Mutations in a minibinder against an Hsp90 ATPase activator homologue

The target is the Activator of Hsp90 ATPase homologue 1/2-like C-terminal domain-containing protein from Geodermatophilaceae.

Target sequence: MTADGTDPDPVTRRGTVTRTADGRQRLEFRRSWPDPVEDVWAALTEPGRMVRWIGTYDGERAVGATGTFTMTQEEEQVGEPMTIRECDPPHRLVVEWTQQETEDWSVALDLWSEGGRTWLRFVQVFPADADVTDFAMGWHWYLEKFGAEVSGDPAPGDWDAFLAGTGPVYGRG

Starting binder: RKTNSFKEIQVLRIVDQLIKKIRRVSGESRERAAKVLLQKIEGARERGSPQPPEVLREVEEVLRQ

Every structure and binding outcome here is a computed prediction rather than a measurement.

The first round tries K21Y in helix 1 of the starting binder, which the model cannot place reliably on the target. The variant is seemingly a weaker binder in the prediction. Its placement is also uncertain, so contacts cannot explain the result, and the starting design remains the current lead.

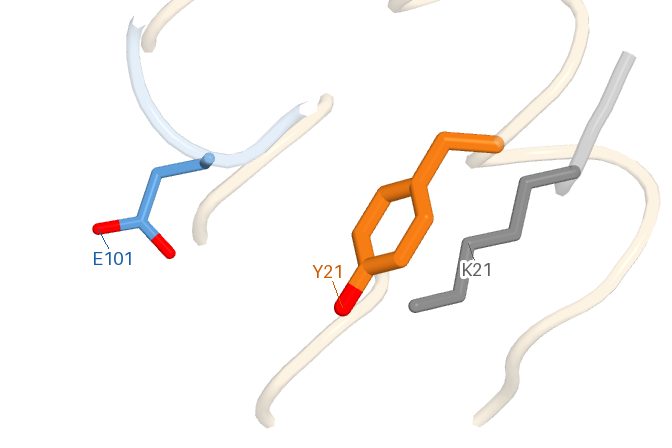
K21Y near target E101, with the old side chain in gray, the new one in orange and target residues in blue. Here and below, any dashes link polar atoms that lie close in one sampled model; the description keeps to bonds found in a majority of the models.

Next come R1S at the N-terminus and S29E in helix 2, where neither old residue has contacts we can trust. Together they make a better predicted binder, and both are kept. The complex now has a defined pose, although S1 makes no steady contact and E29 only grazes target E101, which leaves the gain unexplained.

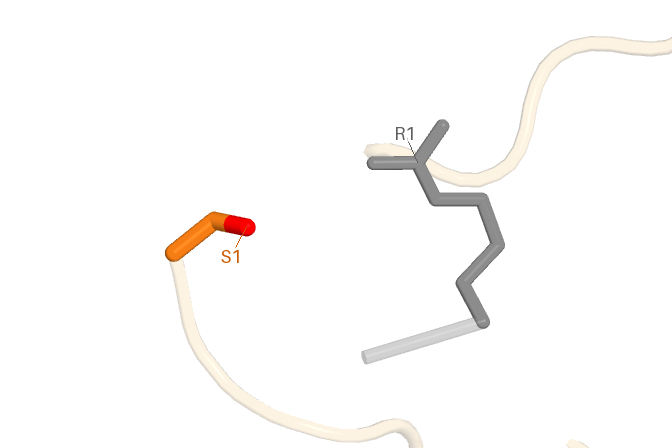
R1S, with the old binder laid onto the new pose and no target residue close enough to draw.

S5V and K7F replace a loop serine that hydrogen-bonds to target E74 and a helix 1 lysine that forms a salt bridge with target E80. K7 also lies against E74 and bonds to it through the backbone. With these mutations, predicted binding goes down and the pose becomes uncertain. This acidic patch probably suits polar or positive partners better than hydrophobic ones.

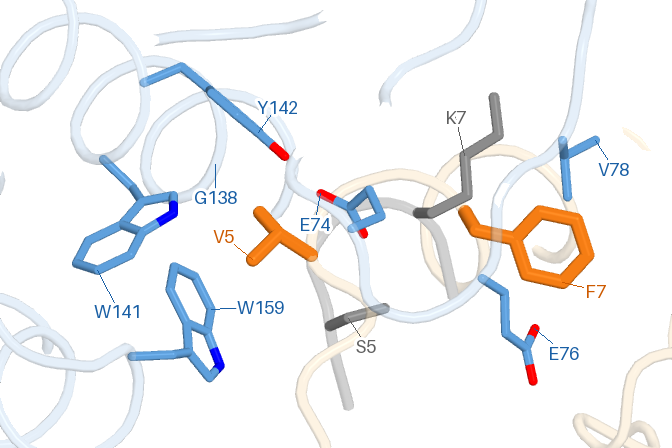
S5V and K7F, with target residues including E74, E76 and V78.

In helix 1, Q10I changes a residue resting on target W105 and F135, while K20M removes a salt bridge to target D129. Modelled in complex, the variant seems no different as a binder, so the current lead stays. I10 meets the same rings and M20 has no steady partner, while binder T3 loses target D160 and L163, and binder I14 loses target W105. The salt bridge appears dispensable, at least alongside Q10I.

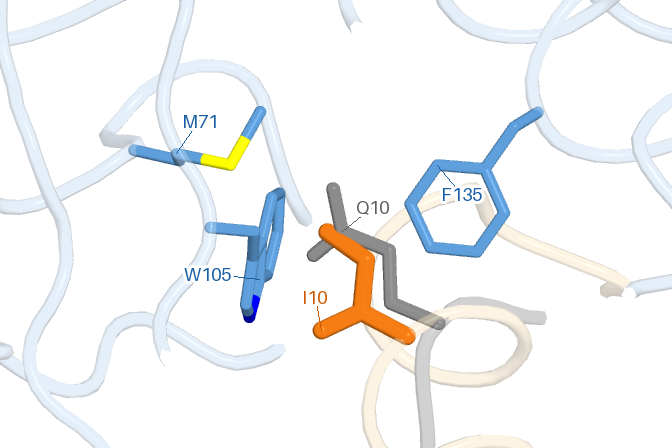
Q10I beside target M71, W105 and F135.

S5G removes the hydroxyl of the serine bonded to target E74, and R32T replaces a helix 2 arginine that lies against target E101 and pairs with its charge. The result is a much poorer predicted binder, with no reliable pose. Lost polar contacts and a more flexible loop could both contribute.

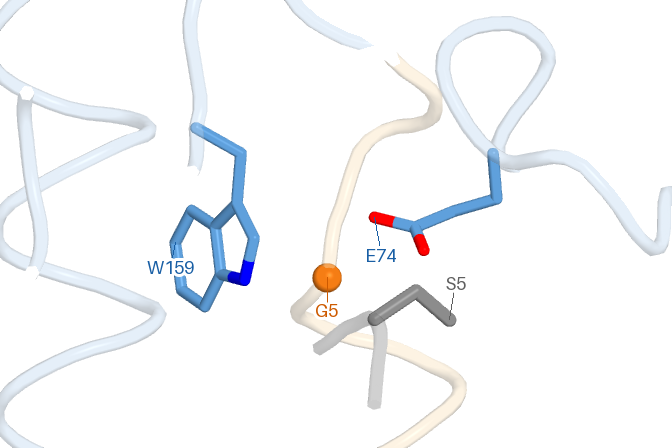
S5G with target E74 and W159.

Back in helix 1, L18K alters a leucine touching target E101 and T102, and K20G removes the lysine paired with target D129. Computed binding falls sharply, and the binder no longer docks convincingly. Since K20M was tolerated in its pair, the likelier causes are a charge at a packing position or glycine's tendency to destabilize helices.

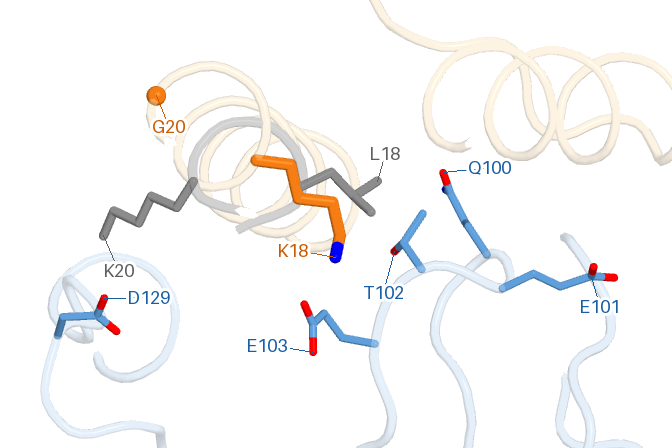
L18K and K20G, with target residues including E101, T102 and D129.

K2M changes a loop residue with no steady contact, while F6L changes the helix 1 phenylalanine seated among target M71, F135, G138, W139, Y142 and W159. The modelled variant appears to bind more weakly, and its pose is unresolved. Leucine may fill this largely aromatic pocket less well than a flat ring, although K2M could contribute.

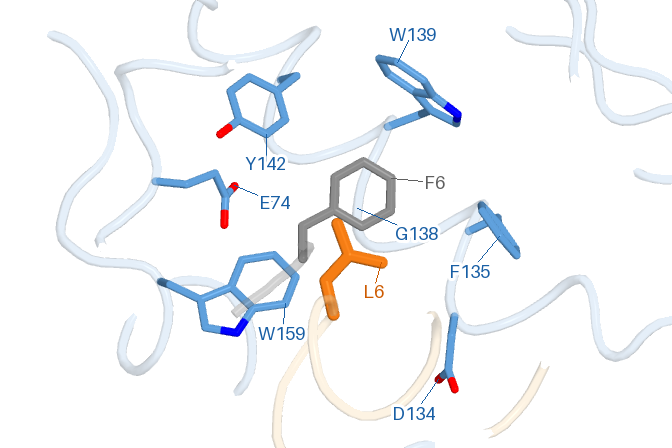
F6L laid onto the earlier design's pose, with target residues including F135, W139 and Y142.

F6N then changes the same pocket residue alone. Relative to the current lead, it makes a poorer predicted binder. There is no dependable pose to inspect, but a small polar amide is presumably a poor substitute for a ring among hydrophobic neighbours.

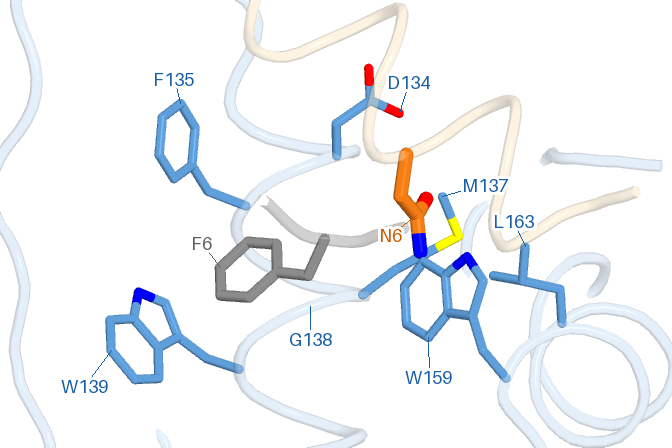
F6N laid onto the earlier design's pose, with target residues including F135, W139 and W159.

The next round combines N4Y, at a loop residue whose backbone bonds to target W159, with R47N, at a helix 2 residue lying against target E76. Predicted binding rises substantially, and both mutations join the current lead. Y4 keeps the backbone bond, and N47 just brushes target V78. Binder S5 gains a hydrogen bond to target E76, binder E8 settles against E76 despite their like charges, and binder T3 lets go of target D160 and L163. The N-terminal segment may be seated better, but the contacts do not clearly explain so large a gain or assign it to either mutation.

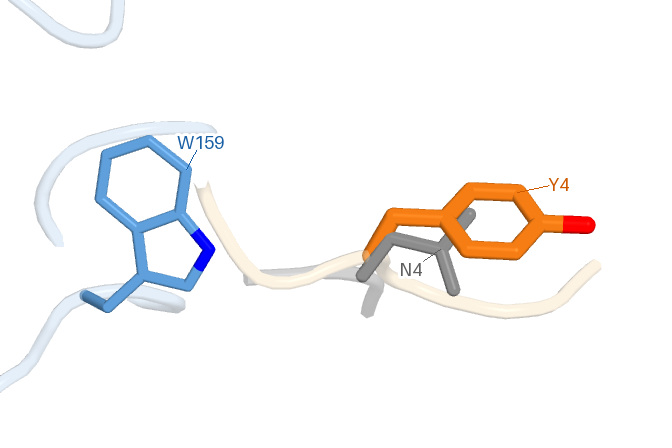
N4Y beside target W159.

F6Y adds a hydroxyl to the pocket phenylalanine, whose backbone now also bonds to target E74. In the model, this variant is a far weaker binder and lacks a settled pose. Aromatic character alone seems insufficient, perhaps because the pocket has no room or hydrogen-bond partner for the hydroxyl.

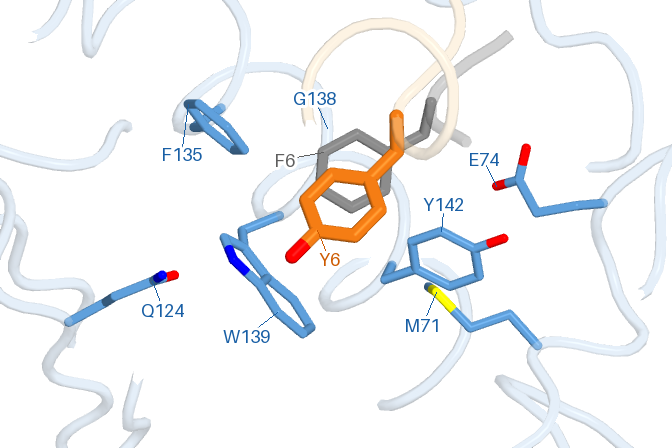
F6Y among target residues including M71, Q124, F135 and W139.

R13F replaces a helix 1 arginine that rests on target D131 and F135 and forms salt bridges with target D131 and D134. It makes a better predicted binder and is carried forward. F13 sits against target W105, F126, A130 and F135. Burying a ring there apparently outweighs the salt bridges, along with the lost contacts of binder S5 and E8 with target E76 and of binder F6 with target W159. Surface salt bridges often contribute little because water competes for both charges.

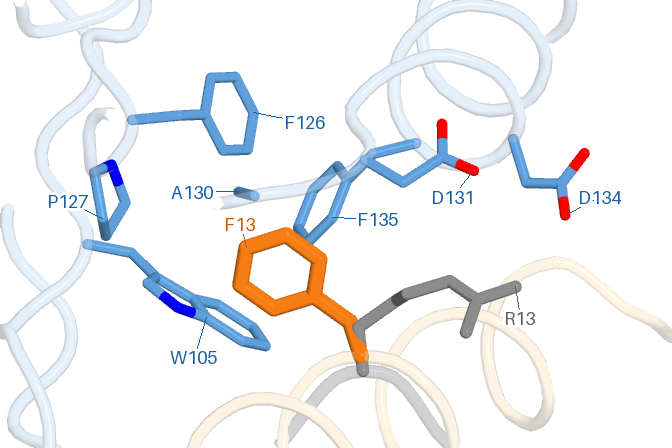
R13F with target residues including W105, F126, D131 and F135.

K21L removes a helix 1 lysine that lies along target E101, pairing with its charge and bonding to its backbone, while A33L enlarges a helix 2 alanine just within reach of E101. Predicted binding goes down. L21 now touches target T102 and L33 rests on E101, but this packing probably cannot replace the lysine's polar interactions.

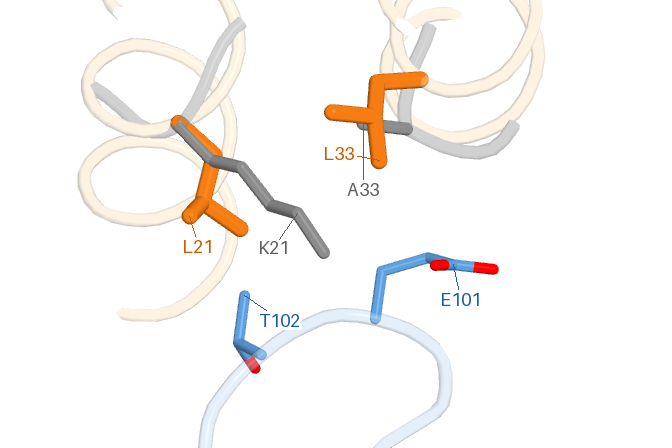
K21L and A33L with target E101 and T102.

In helix 2, E29D shortens a residue grazing target E101, and R32D reverses the charge of the arginine paired with it. The modelled variant seems to bind about as well, and is not adopted. D29 still grazes E101, while D32 puts a like charge nearby. That so little changes suggests the R32 salt bridge is peripheral, and that its loss alone is unlikely to explain the result for S5G with R32T.

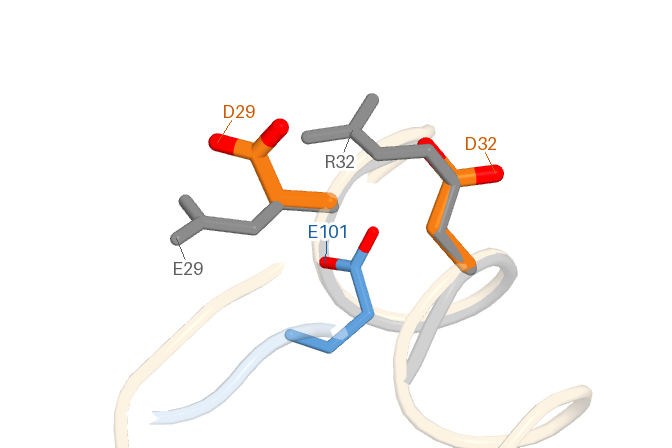
E29D and R32D near target E101.

F6Q returns to the ring enclosed by target M71, F135, G138, W139 and Y142. Against the current lead, it gives a much poorer predicted binder. Q6 keeps the backbone bond to target E74 and still touches G138 and Y142, but loses M71, F135 and W139. That hydrophobic packing is probably what matters, and binder T3 regaining target D160 and L163 does not compensate.

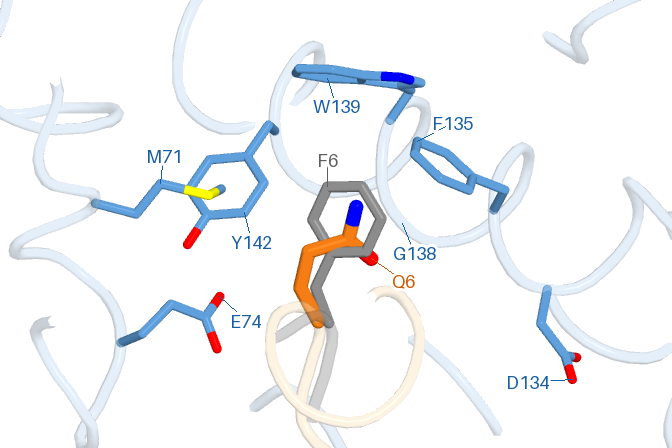
F6Q among target residues including M71, F135, W139 and Y142.

Also in helix 1, I9N replaces an isoleucine lying against target D134 and W159, and K20R replaces a lysine now bonded to the backbone of target D129. Computed binding declines. N9 keeps D134 but loses W159, while R20 retains the bond and adds packing and a salt bridge with D129. Elsewhere, binder F6 loses its bond to target E74 and binder T3 touches target L163. Since position 20 gains contacts, lost hydrophobic packing at position 9 is the likelier cause.

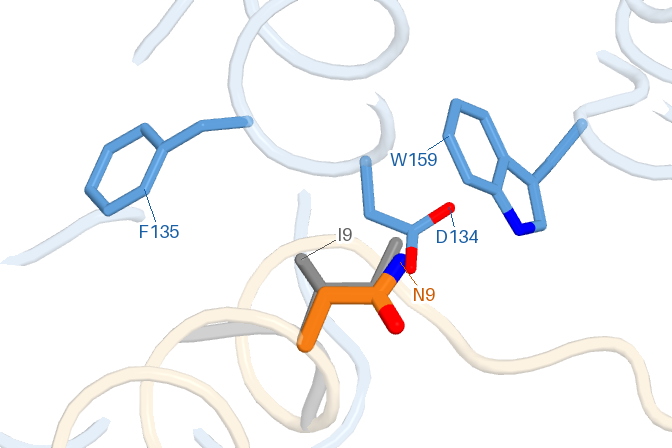
I9N with target D134, F135 and W159.

L18T changes the helix 1 leucine resting on target T102, and A33E changes the helix 2 alanine beside target E101. The variant is predicted to bind far more weakly. Neither new residue holds a steady contact, binder Q17 loses T102, and binder K21 loses its hydrogen bond and salt bridge to E101. Binder I14 and P50 pick up target Q100 and E76, respectively. A smaller residue at 18 and an added acid near E101 may together loosen the grip on this target loop.

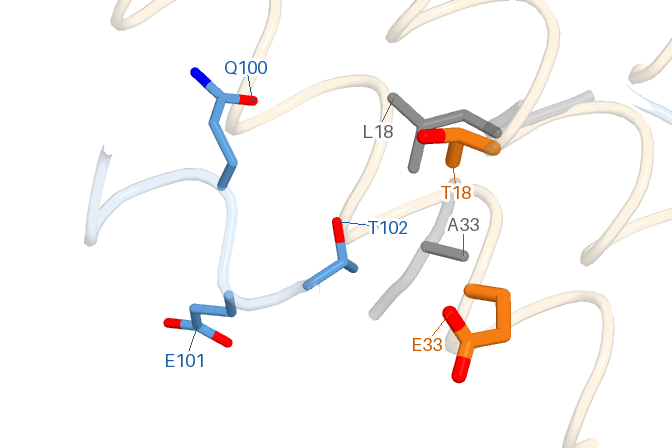
L18T and A33E with target Q100, E101 and T102.

The best design of the series carries R1S, N4Y, R13F, S29E and R47N, and ranks far above the start in predicted binding.

Final binder: SKTYSFKEIQVLFIVDQLIKKIRRVSGEERERAAKVLLQKIEGARENGSPQPPEVLREVEEVLRQ

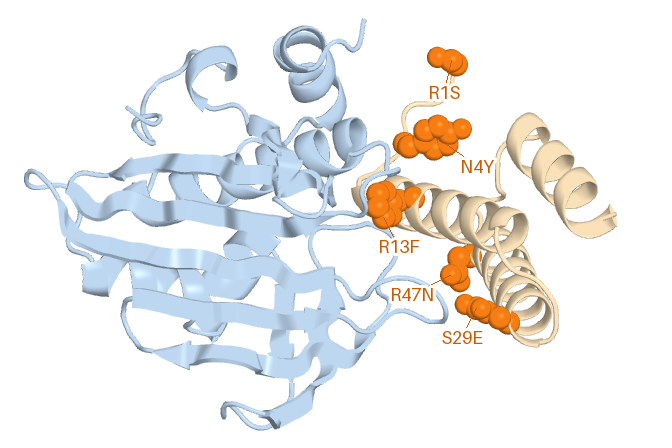
The final complex, with the target in pale blue, the binder in pale orange and side chains that differ from the start as orange spheres.

The predictions favor a binder whose first helix presents hydrophobic side chains to the target's aromatic surface. Position 6 prefers phenylalanine against target M71, F135, W139 and Y142, and position 13 does better with phenylalanine than arginine, reaching target W105 and F126. Paired mutations suggest, less firmly, keeping isoleucine at 9 and leucine at 18, while position 10 appears to accept glutamine or isoleucine.

Around that core, the predictions favor polar partners for the target's acidic residues: binder S5 and K7 near target E74 and E80, and binder K21 at target E101. The binder pairs Y4 with N47 and S1 with E29 are favored too, though their individual roles are unresolved, and salt bridges from positions 20 and 32 seem optional. The changes to avoid are replacing F6, even with tyrosine, putting polar residues at 9 or 18, and exchanging the lysines at 7 and 21 for hydrophobic side chains.